Antibody Fv mutants against a Lokiarchaeota MoaD/ThiS family protein

Target, a MoaD/ThiS family protein from a Candidatus Lokiarchaeota archaeon: MIMKVEILYFADFKDITGKDREFLELKENTVEGLTSEILSKYNPLKNLIWDEEIKKLKGNISIVINDKLITDKNKGETELIDGDKVAFLLPFAGG

Starting Fv: VH: QVQLVQSGGGLVKPGGSLRLSCAASGFTFSRYIMSWIRQAPGKGLEWVSDIDLGDGDTEYADFVKGRLTISRDNVKNSMYLHMNSLRVEDTAVYYCARGLFSLDVWGQGTLVTVSA VL: EIVMTQSPGTLSLSPGETATLSCRASQMIFGIGVAWYQQRRGQAPRLLIYGASIRDTDTPDRFRGSGSGTDFILTISRLEPEDFAVYYCQYLLNSVITFGQGTKLEIK

Computed backbone of the complex, before any changes:
């Protein structure tokens, strides 16, 4: 079964990828699986979202899946299903 | 082909009841959030209620809680708005819409007129 | 509660001109939840822009969304006769939907 999601790129993500959005086929059905795909494709995104010391998404990154904002520490383990729309969000600068 | 087809509107007296229907086709129904949006004559859009079609969780605007109830039937790919104790100010065109980030598909609208 | 306030209420322009429609949130919000809708007379609303700046599939490229934080803008370049309609901004996050009151774009 082909697992496809739509990822949306805002702010620095759009600048780095050169795209507003992208449809991706996933091998792993989790936010971490999606993260692996985009980091393989756009290595500079590591500086924004990836914590190399603990090998996980940075704690200050929020994820939106469809209409739901997900902020918990286990956000990388969140399951994705075919057709999900996902975005990574940076924290608000300074307020 | 993605489509939402609405039915069930009409004229009703104050205190009356109606059930609005929204039938979906062309997409995996249970993956979406579905919403009711209303528009009084000459006025703007007003959110009424939504339902997560997967788990059945509902949200309501404060002004409608207790009188209007949203429900779903995932076998028939349909969403309903159960309207009770209707008032003249509930007169509006009622739209159903589906969404994930935004409301990307809308029904054609159903007029509800509440008049003595 | 987040309030979305649109301005101006009515904007009178001629075909070929550029329209600038504003939507202001009562607090900082994420652009991912911001959308713009067009409603032509007698029709259901239709999605134009989602995620503050992403055009829906059928939206002409003369429609451009921008903004962040509290201030969001819809720009419509080279106005066509069919663009004269009412425009709504909307915020959606965690199953709560708030619409602006609308901006009517009318032919001068």
């Amino acid at each position: 079964m082909i697992m496809k999601v739509e990822i949306l790129y805002f702010a620095d993500f759009k600048d780095i990828t050169g795209k507003d959005r992208e449809f991706l086929e996933l091998k792993e059905n989790t936010v971490e699986g999606l993260t692996s795909e985009i980091l393989s494709k756009y290595n500079p995104l590591k500086n924004l979202i990836w914590d190399e010391e603990i090998k996980k998404l940075k704690g200050n990154i929020s994820i939106v899946i469809n209409d739901k904002l997900i902020t918990d520490k286990n956000k990388g383990e969140t399951e994705l299903i075919d057709g999900d729309k996902v975005a990574f969000l940076l924290p608000f600068a300074g307020g | 082909q993605v489509q939402l087809v609405q039915s069930g509107g009409g004229l009703v007296k104050p205190g009356g009841s109606l059930r609005l229907s929204c039938a979906a086709s062309g997409f995996t129904f249970s993956r979406y959030i579905m919403s009711w949006i209303r528009q009084a004559p000459g006025k703007g859009l007003e959110w009424v209620s939504d339902i997560d079609l997967g788990d059945g969780d509902t949200e309501y605007a404060d002004f409608v809680k207790g009188r209007l109830t949203i429900s779903r039937d995932n076998v028939k790919n349909s969403m309903y708005l159960h309207m009770n104790s209707l008032r003249v100010e509930d007169t509006a065109v009622y739209y159903c819409a589906r969404g994930l980030f935004s409301l990307d598909v809308w029904g054609q609208g159903t007029l509800v007129t509440v008049s003595a | 509660e987040i309030v979305m306030t649109q301005s101006p209420g009515t904007l009178s322009l001629s075909p070929g001109e550029t329209a600038t429609l504003s939507c202001r949130a009562s607090q900082m919000i994420f652009g991912i939840g911001v959308a713009w809708y067009q409603q032509r007379r007698g029709q259901a609303p239709r999605l134009l822009i989602y995620g503050a700046s992403i055009r829906d599939t059928d939206t002409p490229d003369r429609f451009r969304g921008s903004g962040s934080g509290t201030d969001f803008i819809l720009t419509i370049s080279r106005l066509e006769p069919e663009d004269f309609a009412v425009y709504y901004c909307q915020y959606l996050l965690n199953s709560v939907i708030t619409f602006g009151q609308g901006t009517k774009l009318e032919i001068k």

Binder residues are marked HC (heavy chain) or LC (light chain), and unmarked residues belong to the target. Numbering is sequential along each chain and follows no antibody scheme. All structures and binding outcomes here were computed, not measured.

The site included a hydrophobic patch formed by strand residues L8, V64 and L89 with loop residues F10 and F92, and a polar part around N66, D67 and K85. In the starting model, LC covered much of the patch and both chains reached D67. Each mutant was built on and compared with the parent sequence, meaning the best design up to that point.

LC F30N replaced a CDR-L1 phenylalanine that lay against L89 and F92. Carrying this swap, the binder formed a far stronger predicted interaction with the target, and the mutant became the parent sequence. The asparagine touched only F92, and the pose shifted: HC I33 moved from D67 to K68, HC D52 also met K68, and HC Y32 reached N66, while HC F101 left L8. Removing the bulky ring probably let the Fv settle into a better orientation.

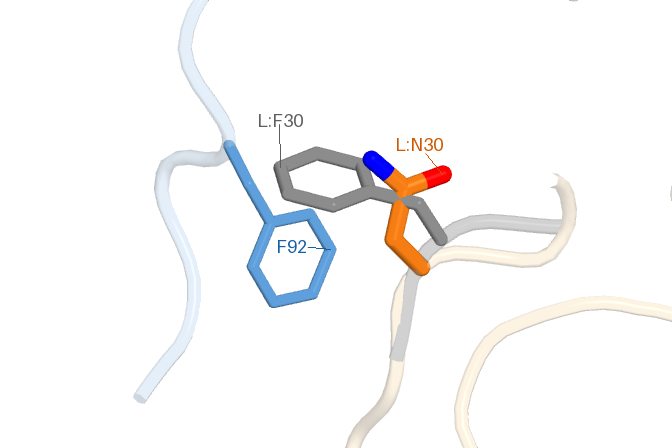
LC F30N beside target F92, with the old side chain in gray, the new one in orange and the target in blue. Each close-up shows one of several predicted models, with close polar atoms joined by dashes; only those that persist from model to model count as bonds in the text.

HC I33V shortened a CDR-H1 side chain that rested on K68. The swap likely made the Fv a looser binder and was dropped. Valine still touched K68, HC L53 joined it there, and HC R31 gained a backbone hydrogen bond to N66, so the contacts did not explain the loss.

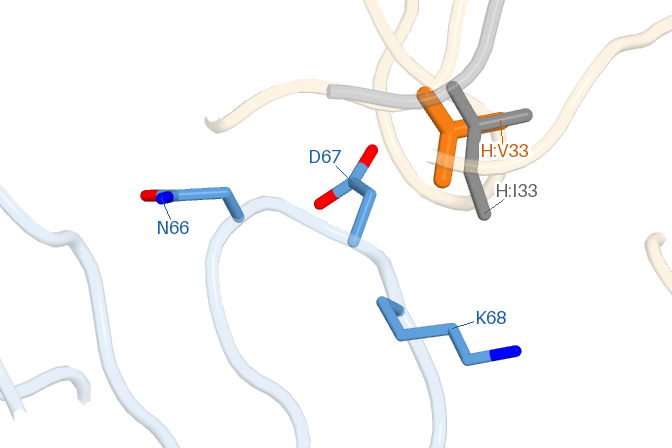
HC I33V with target N66, D67 and K68.

HC R31Y + HC Y32A + HC D52N changed an arginine that touched I81 and paired with D84, a tyrosine that lay on N66, and an aspartate that paired with K68. With these swaps, the modelled association seemed to deteriorate sharply, and the parent sequence stayed. The mutant could not be placed reliably on the target. Loss of the charge pairs was a plausible cause, though no swap was tested alone.

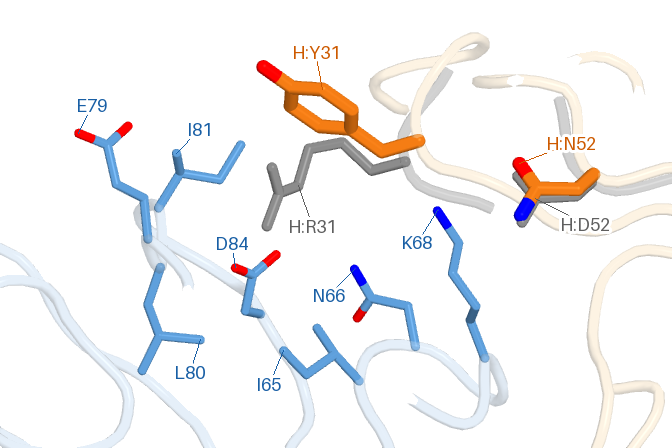
HC R31Y and HC D52N with target residues including N66, K68, I81 and D84.

HC G99A added a methyl group to a CDR-H3 glycine that grazed D67. After the swap, the binder showed a large loss in predicted affinity, and glycine was kept. The alanine found no stable contact and the pose moved, breaking the HC R31 salt bridge to D84 and pulling HC Y32 off N66 and HC D52 off K68. New contacts from HC L100 and HC F101 did not compensate. The loop may have needed glycine's small size or backbone freedom.

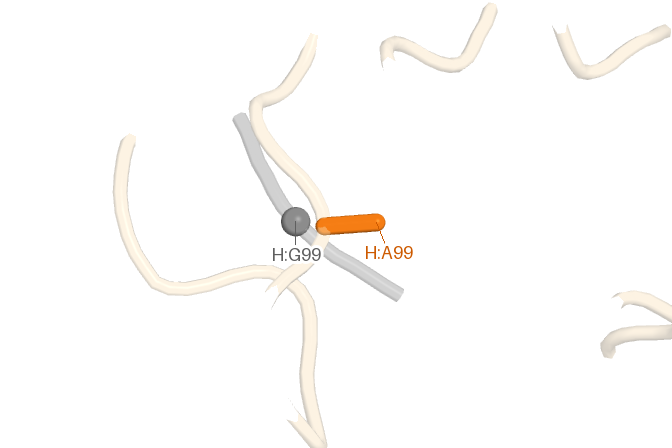
HC G99A, with no target residue near enough to be drawn.

LC I29V trimmed a CDR-L1 residue that only brushed F92. The mutant's computed interaction about matched that of the parent sequence, which was retained. Valine brushed F92 in the same way, suggesting that the missing methyl group had contributed little.

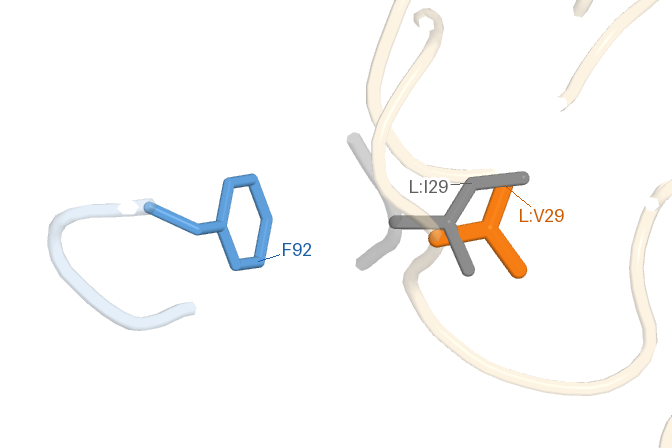
LC I29V beside target F92.

HC Y32N + LC I32F replaced a tyrosine that lay on N66 and an isoleucine that touched F10 and L89. The pair likely made the Fv a tighter binder and was carried forward. LC F32 kept the isoleucine's partners and added V64 and A87, whereas HC N32 hardly reached N66. Hydrogen bonds formed from the HC R31 backbone to N66 and from HC S102 to K85, and LC I54 left F10. Fuller coverage of the hydrophobic patch was a reasonable explanation, but this mutant could not separate the two swaps.

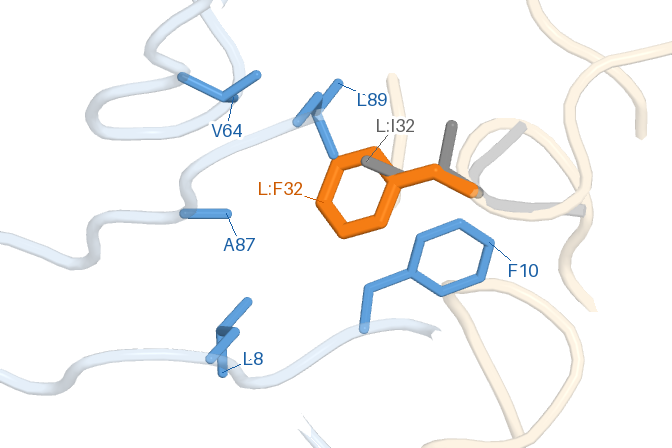
LC I32F with target L8, F10, V64, A87 and L89.

HC F101Y + LC N30W + LC G51I enlarged three residues. HC F101 had rested on V64 and D67, with a backbone hydrogen bond to the latter, while LC N30 had touched F92 and LC G51 had grazed F10. With these swaps, the predicted association deteriorated greatly, and none was kept. The tyrosine held D67 but lost V64, the tryptophan lay on F92, and the isoleucine met F10. LC F32 also lost A87, so the added bulk or the new hydroxyl may have disturbed the fit over the patch.

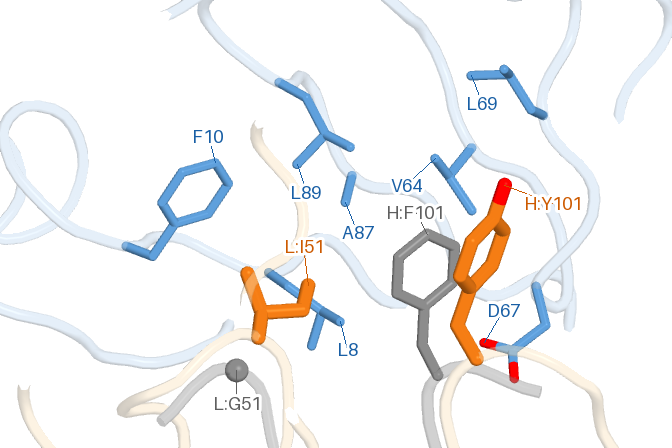
HC F101Y and LC G51I with target residues including L8, F10, V64 and D67.

LC M28I + LC N30L + LC F32K altered a methionine with no lasting contact, the asparagine on F92, and the ring covering F10, V64, A87 and L89. After these swaps, computed affinity fell far below that of the parent sequence, and the mutant was discarded. No dependable pose emerged. A lysine facing the hydrophobic patch was the most obvious suspect, since burying a charge is costly, but the other swaps could have contributed.

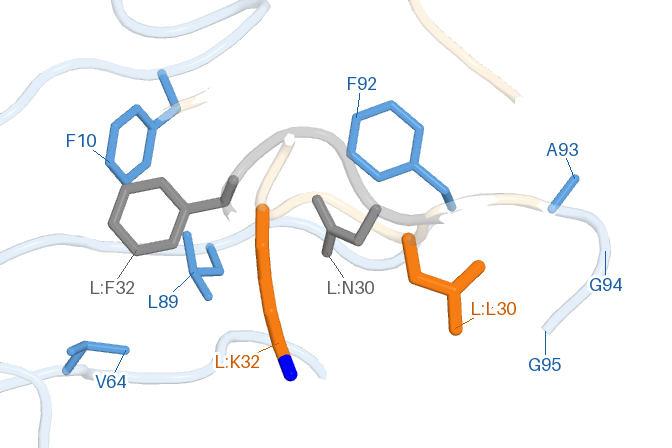
LC F32K and LC N30L with target residues including F10, V64, L89 and F92.

HC L53S replaced a CDR-H2 leucine that had no consistent target contact. Carrying it, the binder formed an interaction predicted to be about as strong as before, and the parent sequence stood. The serine skimmed K68, and HC D55 lost its salt bridge to that lysine. Neither the leucine nor that bridge appeared to matter much.

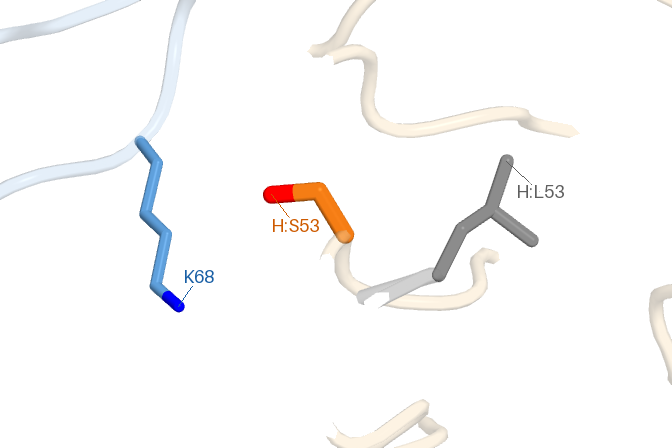
HC L53S beside target K68.

HC F101E + LC G51P changed the ring on V64 and D67 and the CDR-L2 glycine near F10. The pair likely made the Fv a far looser binder and was dropped. The model gave no trustworthy pose. Glutamate could have been repelled by D67 and poorly suited to V64, and proline could have strained its loop, but these effects were not separated.

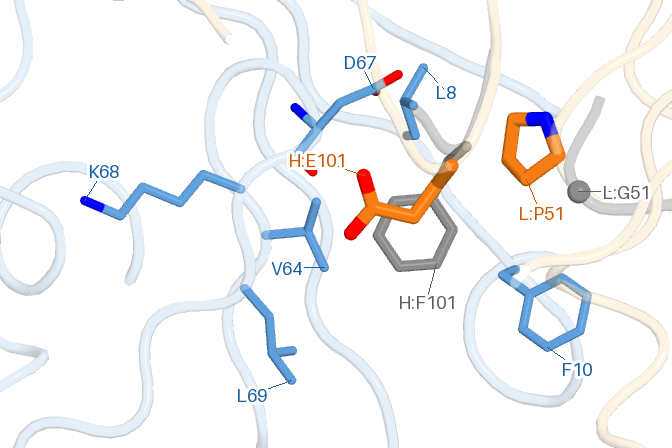
HC F101E and LC G51P with target residues including F10, V64 and D67.

HC F101S removed that same ring from V64 and D67, this time as a lone swap. With it, the modelled association seemed to deteriorate, so phenylalanine stayed. Serine kept the backbone hydrogen bond to D67 and added one from its side chain, but the V64 contact disappeared and HC S102 lost its bonds to D67 and K85. The ring probably both covered V64 and helped position its neighbor.

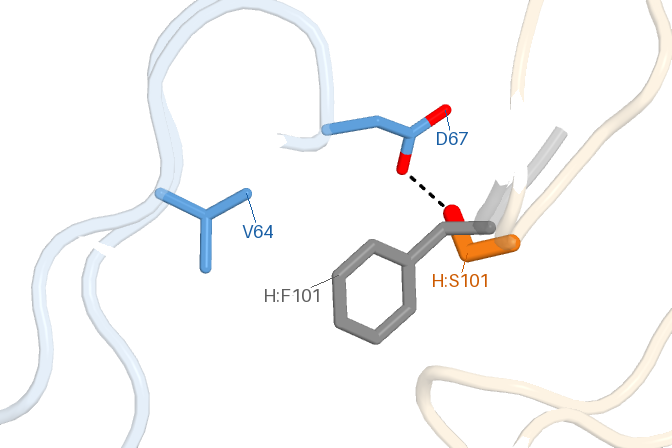
HC F101S with target V64 and D67.

LC F32L put a smaller hydrophobic residue in place of the ring on F10, V64, A87 and L89. After the swap, the binder showed a loss in predicted affinity, and the parent sequence was unchanged. Leucine reached only F10 and L89, as isoleucine had before, and LC I54 returned to F10. This supported the idea that the ring's reach to V64 and A87 mattered.

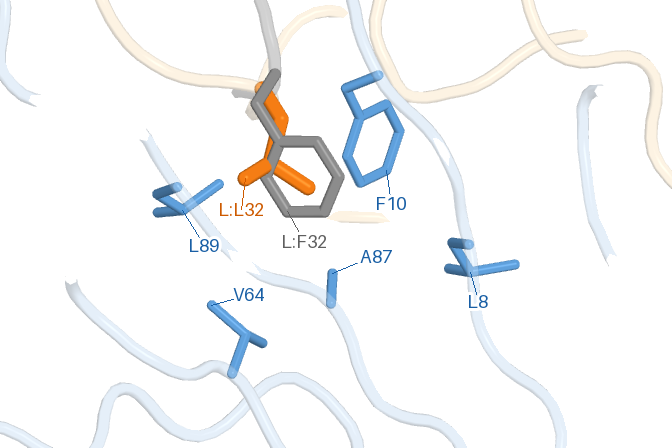
LC F32L with target L8, F10, V64, A87 and L89.

HC L53S + LC I29V + LC L92A combined two earlier swaps with one in CDR-L3. Neither leucine had a stable target contact, and the isoleucine brushed F92. Carrying all three, the binder formed a stronger predicted interaction, and this mutant became the parent sequence. The serine skimmed K68, the valine brushed F92, and the alanine made no lasting contact. HC I33 gained D67, while HC D55 lost its bridge to K68. The first two swaps had each been neutral alone, pointing to an indirect effect of LC L92A or of the combination, which the contacts did little to explain.

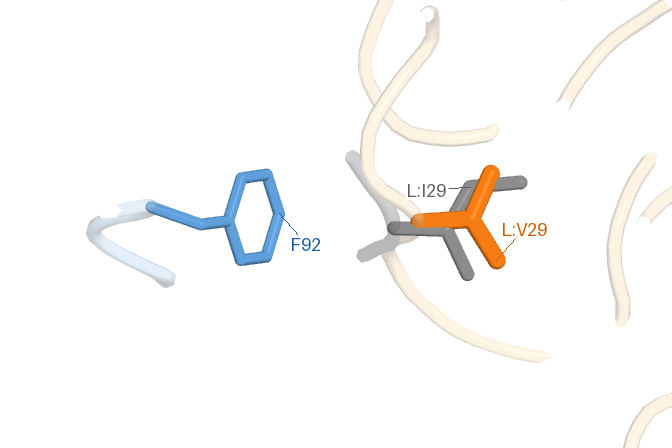
LC I29V, one of the three swaps, beside target F92.

LC V29D placed a charge where valine had lightly touched F92. It likely made the Fv a looser binder and was not kept. Aspartate touched F92 just as lightly, but LC F32 lost A87 and HC S102 lost its side-chain bonds to D67 and K85. This position may have supported the shape of CDR-L1, with effects that spread across the interface.

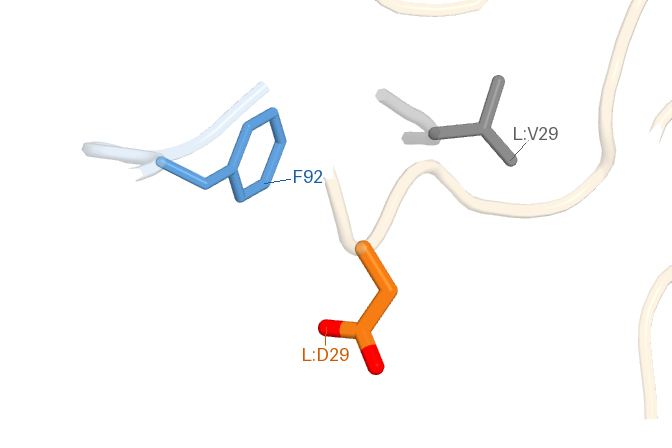
LC V29D beside target F92.

HC S53L restored leucine where serine had skimmed K68. With it, the computed association seemed to hold, and the parent sequence kept serine. Leucine again had no consistent contact, the HC D55 bridge to K68 returned, and HC I33 left D67. The serine therefore appeared unnecessary for the triple mutant's gain.

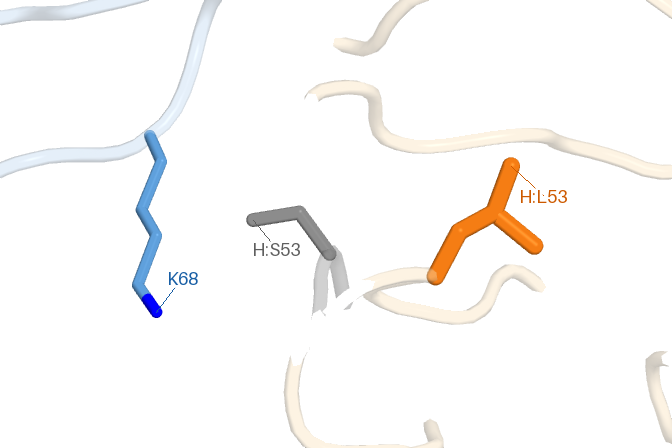
HC S53L beside target K68.

LC N30K exchanged the asparagine on F92 for a long, charged side chain. After the swap, the binder showed a loss in expected affinity, and asparagine stayed. Lysine hardly reached F92, LC F32 lost A87 and L89, and HC S102 lost a hydrogen bond to D67. As with the original phenylalanine, a larger residue here seemed to interfere with how the Fv sat, and the charge may have added to the cost.

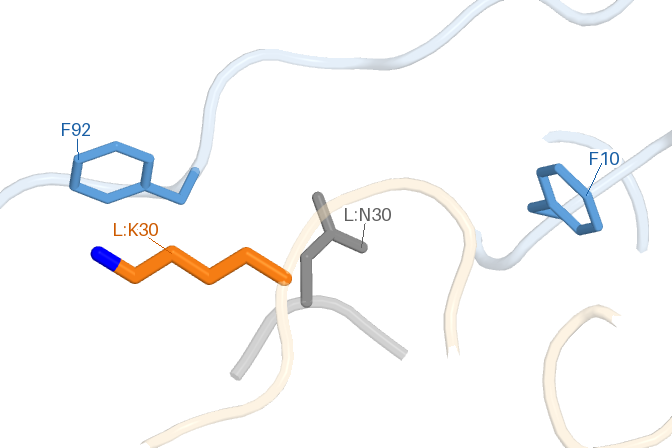
LC N30K with target F10 and F92.

LC V29F put an aromatic ring in place of the valine that brushed F92. Carrying it, the binder formed a weaker predicted interaction than the parent sequence, and the swap was dropped. The ring gained no better hold on F92, and LC F32 and HC S102 lost the same contacts as with aspartate. Bulk, like charge, probably unsettled the loop.

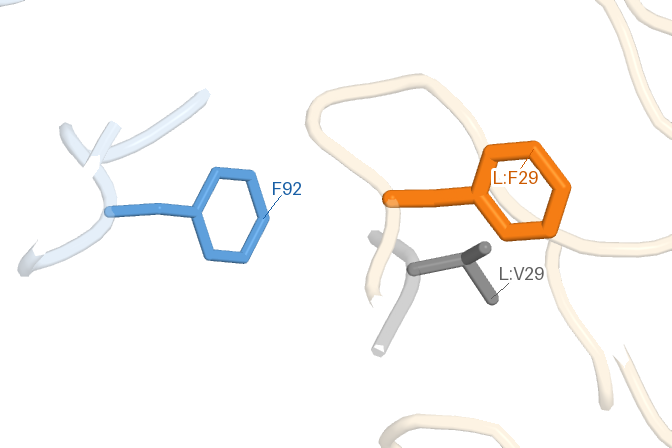
LC V29F beside target F92.

The best design overall carried HC Y32N + HC L53S + LC I29V + LC F30N + LC I32F + LC L92A. It was predicted to bind far better than the starting Fv, and its interface was modelled with confidence.

Final Fv: VH: QVQLVQSGGGLVKPGGSLRLSCAASGFTFSRNIMSWIRQAPGKGLEWVSDIDSGDGDTEYADFVKGRLTISRDNVKNSMYLHMNSLRVEDTAVYYCARGLFSLDVWGQGTLVTVSA VL: EIVMTQSPGTLSLSPGETATLSCRASQMVNGFGVAWYQQRRGQAPRLLIYGASIRDTDTPDRFRGSGSGTDFILTISRLEPEDFAVYYCQYALNSVITFGQGTKLEIK

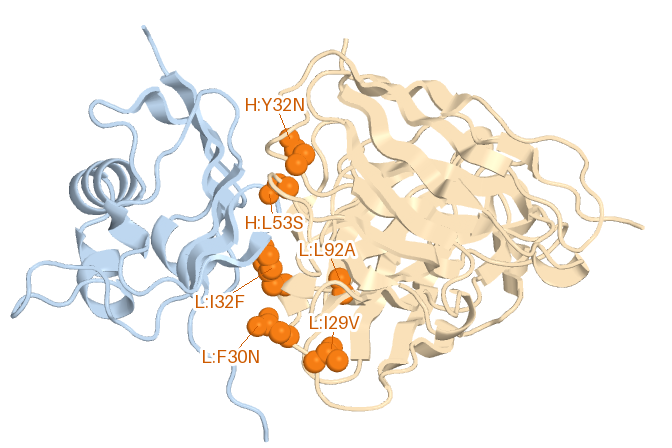
The whole final complex, with the target in pale blue, the binder in pale orange and the side chains that differ from the start as orange spheres.

On the hydrophobic part of this target, the predictions favored phenylalanine at LC 32, spanning F10, V64, A87 and L89, and at HC 101, against V64. On the polar part, they favored a CDR-H3 whose backbone at HC L100, HC F101 and HC S102 bonded to D67, with the serine also bonding to K85. The preferred design kept complementary charges too, pairing HC R31 with D84 and HC D52 with K68, and kept isoleucine at HC 33 against D67 and K68. LC Y50, LC I54 and LC R55 covered the region of L8, D20 and R21 but were never varied.

Around these contacts, the predictions favored compact residues: glycine at HC 99, asparagine at LC 30, and valine or isoleucine at LC 29, while HC 53 accepted leucine or serine. They disfavored bulk or charge at LC 29 and LC 30, smaller replacements for either key phenylalanine, and mutants that put a charge in place of those rings or removed the HC R31 and HC D52 charges together. An added contact was not enough by itself, since a salt bridge from HC D104 to K85 appeared only in mutants predicted to bind less well.